Designing a nanobody against an Agrilactobacillus DUF2314 protein

A loop glutamine stands out on the target, a DUF2314 domain-containing protein from Agrilactobacillus, because both CDR2 and CDR3 of the starting nanobody reach it.

Target sequence: MAYTLLNRTTLEKADHPSELQLATIDDKMTMVKLGFKAADGSLERMWVKVEAINGDQYRGKLINIPDRIEGLSEGDELNFTKDNIIAINNPQITYECKCADA

Starting nanobody: EVQLVESGGGLVQPGGSLRLSCAASGVTGEILAMGWFRQAPGKGREFVATHNLRVTGGRTNYADSVKGRFTISRDNAGNSVYLQMNSLRAEDTAVYYCLFLILNPVNPLKSILYWGQGTQVTVSS

Structure prediction before any mutation:
């Protein structure tokens, strides 16, 4: 394998996606950031467009151009799990907590 | 405007069951997801379950701590979500909040997350 995926549990909790962000991942507009660890130990944090979700398994398409990973290109599909997700972006979703003031 | 009304909480013995309900009214945008979070005393809000309509084929997701004991469902004819809670334990004691994620009817490239006021579930011997 030309790379491995970082597990977010090795990061401080403040850097984890929220439980709400994780629970609302879709296969329409959601992008997730993954950590790609190359064979030389370097780490690239890149965005992946989520395309399919089956149970705990995710499939997506890389949308950044890798710098140091041979055999991986923008547009390549890859599989990952919830534990590989280090950030989430969905431009359609605005997270507001209304419970604090209600 | 959207209003959420939760019901079904109460006091129950360990091993017992409860069914929570949440009815949404005033919904004019597309419902994207619905679900349940909970908050125990002295803790942050914790994910319990979601039914995500924005995943192809729909997706139900559960926290590991409730898998096999809790079941989320919805009323296909209306805007209601349910949580069937079986085999209840003391650690399930919390205020349970329903949520709805609904497309903004004015700007459908955006959505709004709505929370209920919460319903207390107490599991005590």
């Amino acid at each position: 394998m030309a790379y491995t995926l970082l597990n977010r549990t090795t990061l401080e909790k403040a850097d984890h996606p929220s439980e709400l962000q994780l629970a609302t991942i879709d296969d329409k507009m959601t992008m997730v950031k993954l950590g790609f660890k190359a064979a030389d130990g370097s780490l690239e944090r890149m965005w992946v467009k989520v395309e399919a979700i089956n149970g705990d398994q995710y499939r997506g398409k890389l949308i950044n151009i890798p710098d140091r990973i041979e055999g991986l290109s923008e547009g390549d599909e890859l599989n990952f799990t919830k534990d590989n997700i280090i950030a989430i972006n969905n431009p359609q979703i605005t997270y507001e907590c209304k419970c604090a003031d209600a | 405007e959207v209003q959420l009304v939760e019901s079904g909480g109460g006091l129950v013995q360990p091993g017992g069951s409860l069914r929570l309900s949440c009815a949404a009214s005033g919904v004019t945008g597309e419902i994207l997801a619905m679900g349940w979070f909970r908050q125990a005393p002295g803790k942050g809000r914790e994910f319990v379950a979601t039914h995500n309509l924005r995943v192809t084929g729909g997706r139900t997701n559960y926290a590991d701590s409730v898998k096999g004991r809790f079941t989320i469902s919805r009323d296909n004819a209306g805007n209601s979500v349910y949580l069937q809670m079986n085999s209840l334990r003391a650690e399930d004691t919390a205020v349970y909040y329903c949520l709805f994620l609904i497309l903004n009817p004015v700007n459908p490239l955006k959505s709004i997350l709505y929370w209920g006021q919460g319903t207390q579930v107490t599991v005590s011997s």

All structures and outcomes here are computed, and none is confirmed by experiment. Numbering runs sequentially along each chain, and residues belong to the binder unless marked as the target's. Each trial modifies the parent sequence, the best design so far.

Trial 1. Problem: Would the L101A variant bind the target better or worse than the parent sequence? Solution: Worse, by prediction. Leu101 in CDR3 rests against target Ile93, whereas alanine makes no lasting contact. The shorter side chain probably cannot reach this hydrophobic partner.

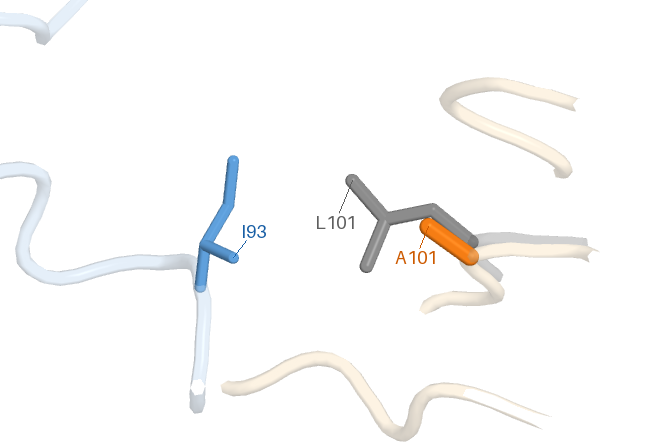
L101A beside target Ile93, with the old side chain gray, the new one orange and the target blue. Only one of the repeated predictions is pictured each time, with dashes for its possible hydrogen bonds; the description keeps to bonds found in a majority of the models.

Trial 2. Problem: Could R54F give the binder a tighter hold? Solution: No, a far looser hold is predicted. Arg54 in CDR2 lies against target Asp26 and Lys28, hydrogen-bonds to target Gln92, and bonds through its backbone to target Lys28. The variant cannot be placed reliably, suggesting that a nonpolar ring suits this polar patch poorly.

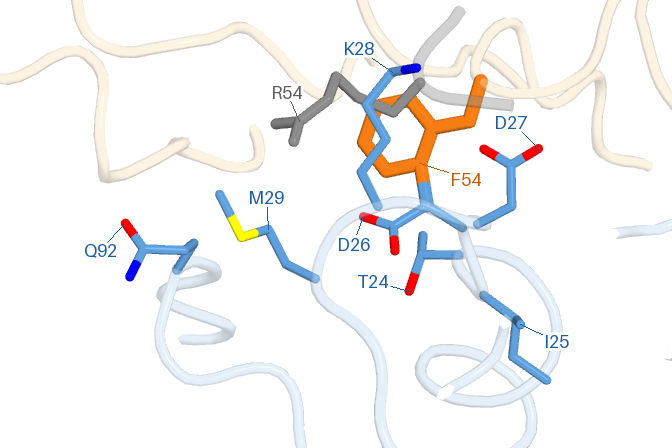
R54F with target Asp26, Lys28 and Gln92.

Trial 3. Problem: Is R54E best sorted as stronger binder, weaker binder or no change? Solution: A much weaker binder is expected. Again, no dependable arrangement replaces the Arg54 contacts. Glutamate reverses the charge and may be repelled by target Asp26.

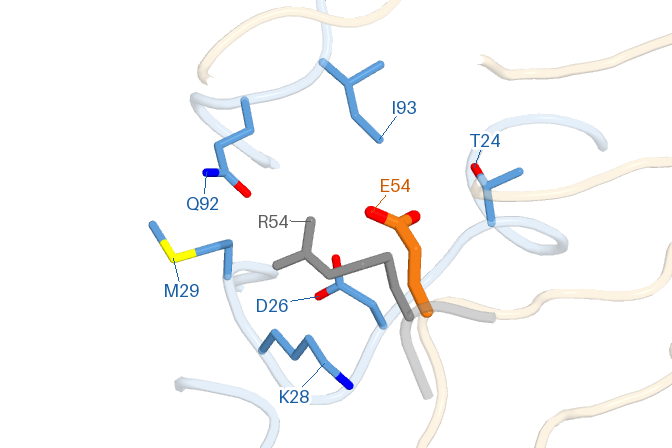
R54E with target Asp26, Lys28 and Gln92.

Trial 4. Problem: Would N52R with L99Y bind better or worse? Solution: Neither; predicted binding is about the same. Asn52 in CDR2 hydrogen-bonds to the backbone of target Ile25. In a shifted pose, arginine bonds instead to target Tyr58 and the backbones of target Leu22 and Gly55. In CDR3, Leu99 grazes target Leu20, while tyrosine meets target Thr24. Gains and losses appear to balance, and the parent sequence stays.

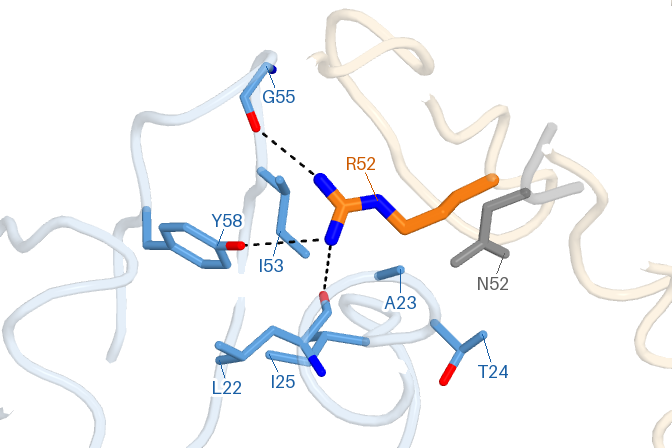
N52R with target Leu22, Ile25, Gly55 and Tyr58.

Trial 5. Problem: Could L101N with S111I tighten the hold? Solution: No, the modelled hold is looser. Position 101 trades packing against target Ile93 for a hydrogen bond to the backbone of target Leu20. Ser111 in CDR3 bonds to the backbone of target Gln92, whereas isoleucine pairs backbones with target Thr94 and Glu96. The binder shifts and loses hydrogen bonds at Asn52 and Arg54, which may outweigh the new contacts.

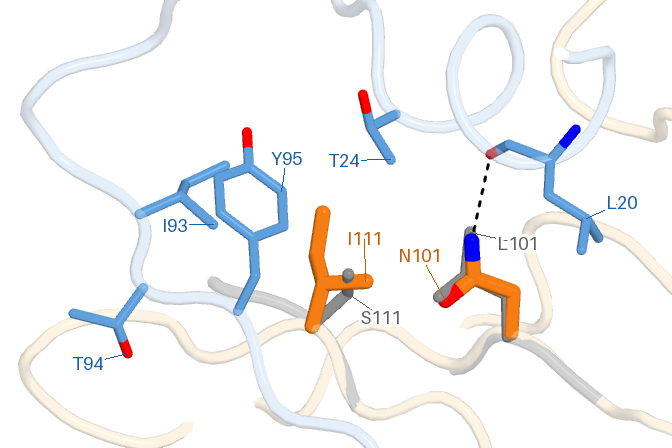
S111I and L101N with target Leu20, Ile93 and Thr94, the old binder overlaid on the new pose.

Trial 6. Problem: Does L32Y count as stronger, weaker or unchanged? Solution: Stronger, as computed. Leu32 in CDR1 has no steady partner. Tyrosine packs against target Thr24, Asp26 and Ile93, and hydrogen-bonds to target Asp26, Asn90 and the Thr24 backbone. A ring tipped with a hydroxyl seems well matched to this partly polar surface. L32Y joins the parent sequence.

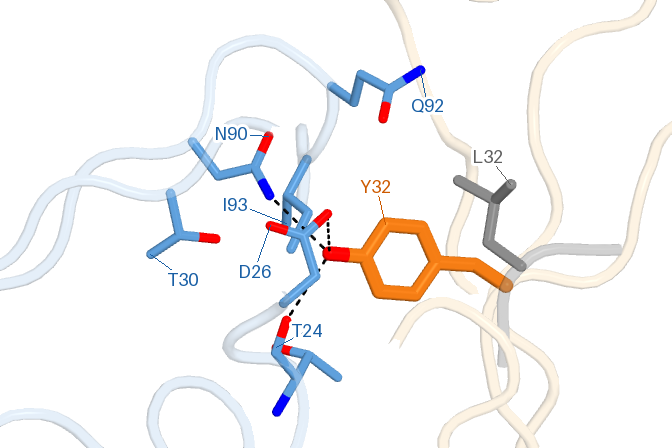
L32Y with target Thr24, Asp26, Asn90 and Ile93.

Trial 7. Problem: Would L109F bind better or worse than the new parent sequence? Solution: About equally well, by prediction. Leu109 in CDR3 touches target Met29, and phenylalanine adds target Pro91, while Leu113 gains backbone bonds. These extra contacts do not explain the flat result, and the replacement is dropped.

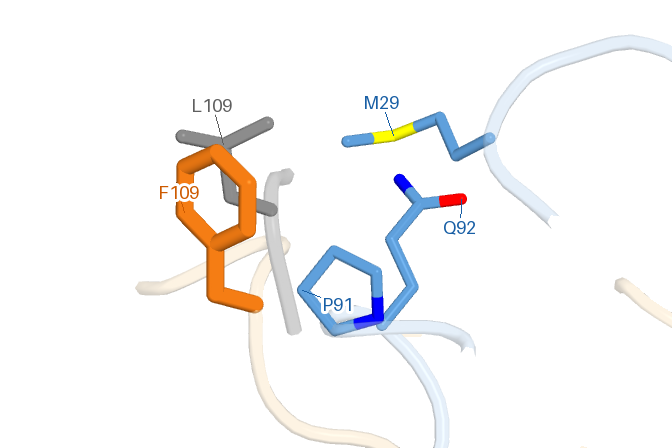
L109F with target Met29 and Pro91.

Trial 8. Problem: Could K110L with S111L strengthen the grip? Solution: No, the expected grip stays similar. CDR3 position 110 only skims the target with either side chain. Leu111 lacks serine's hydroxyl but keeps the backbone pairing with target Gln92 and packs against target Thr24 and Pro91. Tyr32 meanwhile loses target Asn90 and Ile93, perhaps cancelling any gain. Neither replacement is kept.

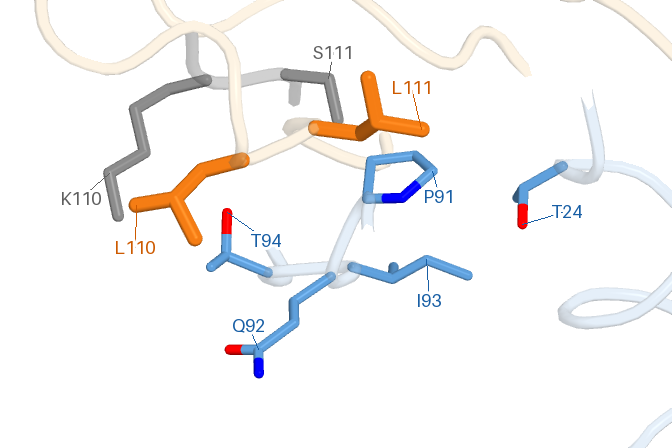
S111L and K110L with target Thr24, Pro91, Gln92 and Thr94.

Trial 9. Problem: Where does N52G with L99I belong: stronger, weaker or unchanged? Solution: Predicted binding is much weaker. Glycine loses the Asn52 hydrogen bonds to the backbones of target Ala23 and Ile25, and Ile99 only brushes target Leu20, where leucine packs. The missing bonds are a plausible cause, though either replacement could contribute.

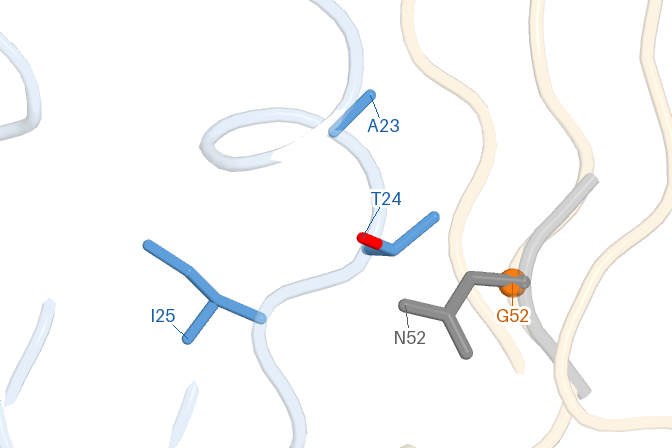
N52G with target Ala23, Thr24 and Ile25.

Trial 10. Problem: Would A33L with L109G bind better or worse? Solution: Better, according to the prediction. Ala33 in CDR1 scarcely reaches target Thr24, while leucine packs against target Ala23 and Thr24. Gly109 gives up leucine's contact with target Met29. Fuller packing against the target helix may help, as may a more flexible CDR3, but the trial cannot separate them. Both replacements enter the parent sequence.

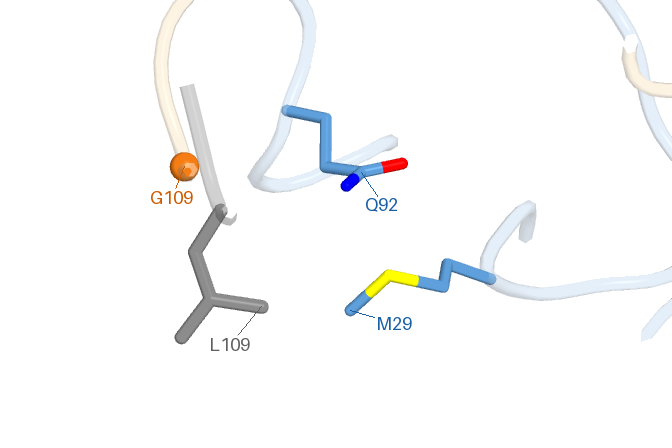
L109G with target Met29 and Gln92.

Trial 11. Problem: Could L103I give a tighter hold? Solution: No, the computed hold stays similar. Leu103 in CDR3 leans on target Gln92, which isoleucine hardly reaches. That contact seems to matter little, and the parent sequence keeps leucine.

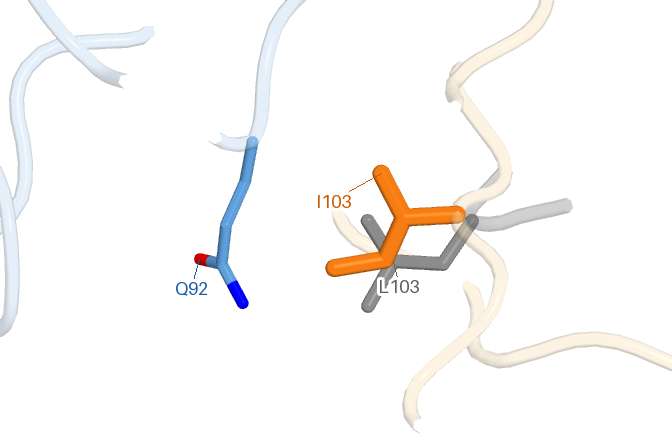
L103I with target Gln92.

Trial 12. Problem: Is L99W a stronger binder, a weaker binder or no change? Solution: A far weaker binder, as modelled. Tryptophan presses against target Leu20, which Leu99 only grazes, but Ser111 loses hydrogen bonds to the backbones of target Gln92 and Thr94. The large ring may displace CDR3, although tyrosine is tolerated alongside N52R in a shifted pose.

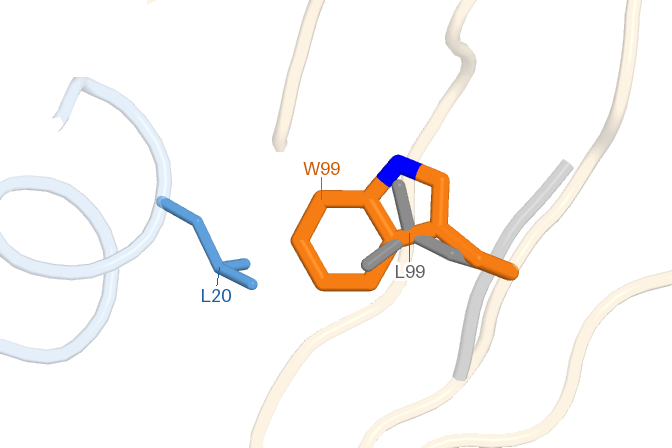
L99W with target Leu20.

Trial 13. Problem: Would N52F with N104R bind better or worse? Solution: Far worse, by prediction. Phe52 lies along target Ala23 through Asp26 without asparagine's hydrogen bonds, and Tyr32 loses its bonds to target Thr24 and Asp26. CDR3 position 104 has no stable contact before or after. Packing seems a poor substitute for hydrogen bonding here, though an indirect effect of Arg104 remains possible.

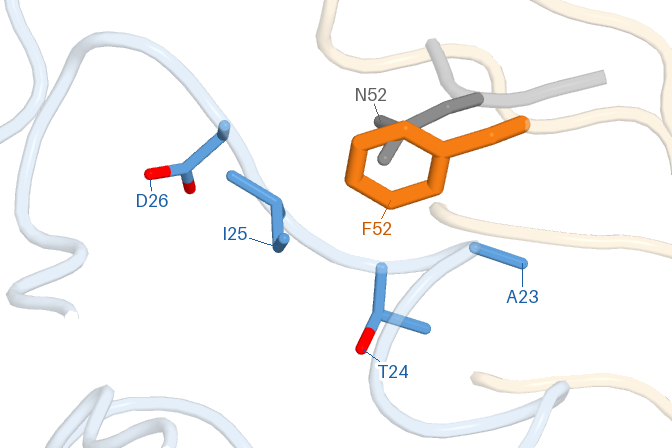
N52F with target Ala23, Thr24, Ile25 and Asp26.

Trial 14. Problem: Could V55H with T56K tighten the hold? Solution: No, a much looser hold is expected. In CDR2, His55 retains valine's contacts with target Asp26 and Ile53, but Lys56 loses threonine's hydrogen bonds to target Asp27 and Lys28. That loss is a likely cause, although neither replacement is tested alone.

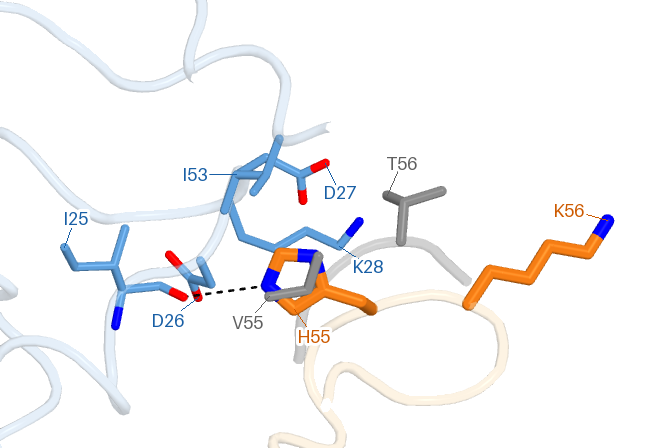
V55H and T56K with target Asp26, Asp27, Lys28 and Ile53.

Trial 15. Problem: Does R54Q sort as stronger, weaker or unchanged? Solution: Weaker, as computed. Arg54 now forms a salt bridge with target Asp26 besides its hydrogen bond to target Gln92. Glutamine keeps only the bond from its backbone to target Lys28. Together with R54F and R54E, this suggests that arginine's positive charge and reach matter.

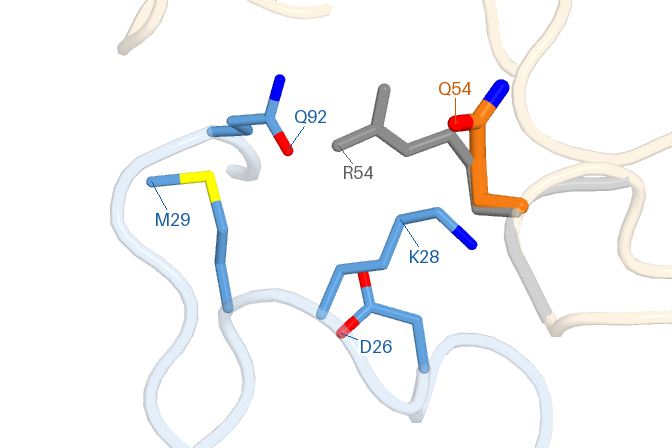
R54Q with target Asp26, Lys28 and Gln92.

Trial 16. Problem: Would L33I bind better or worse than the parent sequence? Solution: Predicted binding is far worse. Leu33 covers target Ala23 and Thr24, and isoleucine only the latter. Tyr32 and Arg54 also stop packing against target Asp26, and Ser111 loses its backbone pairing with target Gln92. Branching nearer the backbone may disturb the surrounding fit.

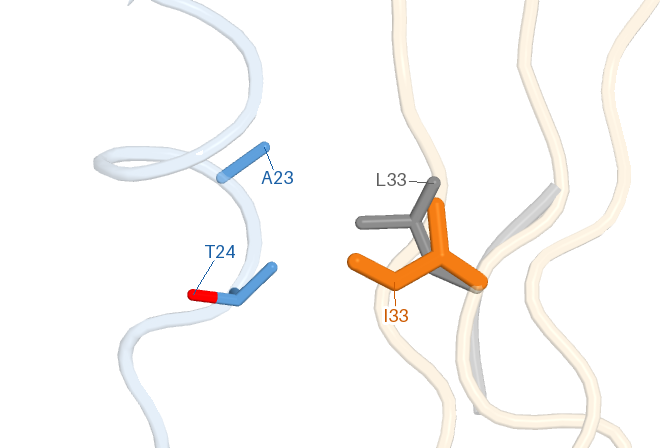
L33I with target Ala23 and Thr24.

The best design overall comes from trial 10 and carries L32Y, A33L and L109G. It is predicted to bind far better than the starting nanobody, with a confidently modelled interface.

Final nanobody: EVQLVESGGGLVQPGGSLRLSCAASGVTGEIYLMGWFRQAPGKGREFVATHNLRVTGGRTNYADSVKGRFTISRDNAGNSVYLQMNSLRAEDTAVYYCLFLILNPVNPGKSILYWGQGTQVTVSS

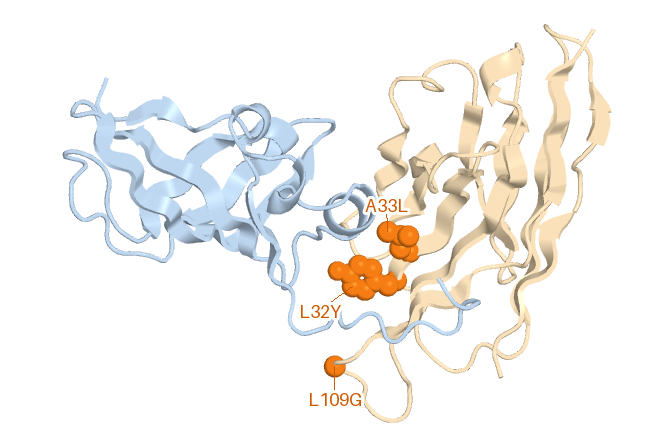
The final complex, with the target pale blue, the binder pale orange and side chains that differ from the start as orange spheres.

Against this target, the predictions favor a binder that engages both the stretch from target Ala23 to Lys28 and the loop around target Gln92. In CDR1, they favor tyrosine at 32 for packing and hydrogen bonding, and leucine at 33 against the helix. In CDR2, they favor arginine at 54 beside target Asp26 and, on the evidence of paired replacements, a hydrogen-bond donor at 52 and a small polar residue such as threonine at 56. In CDR3, they favor a hydrophobic side chain with leucine's reach at 101 and backbone pairing between position 111 and target Gln92, while 103, 109 and 110 appear more tolerant.

The predictions disfavor replacing Arg54, shortening Leu101, and placing isoleucine at 33 or tryptophan at 99. Added packing tends not to pay when it costs established hydrogen bonds.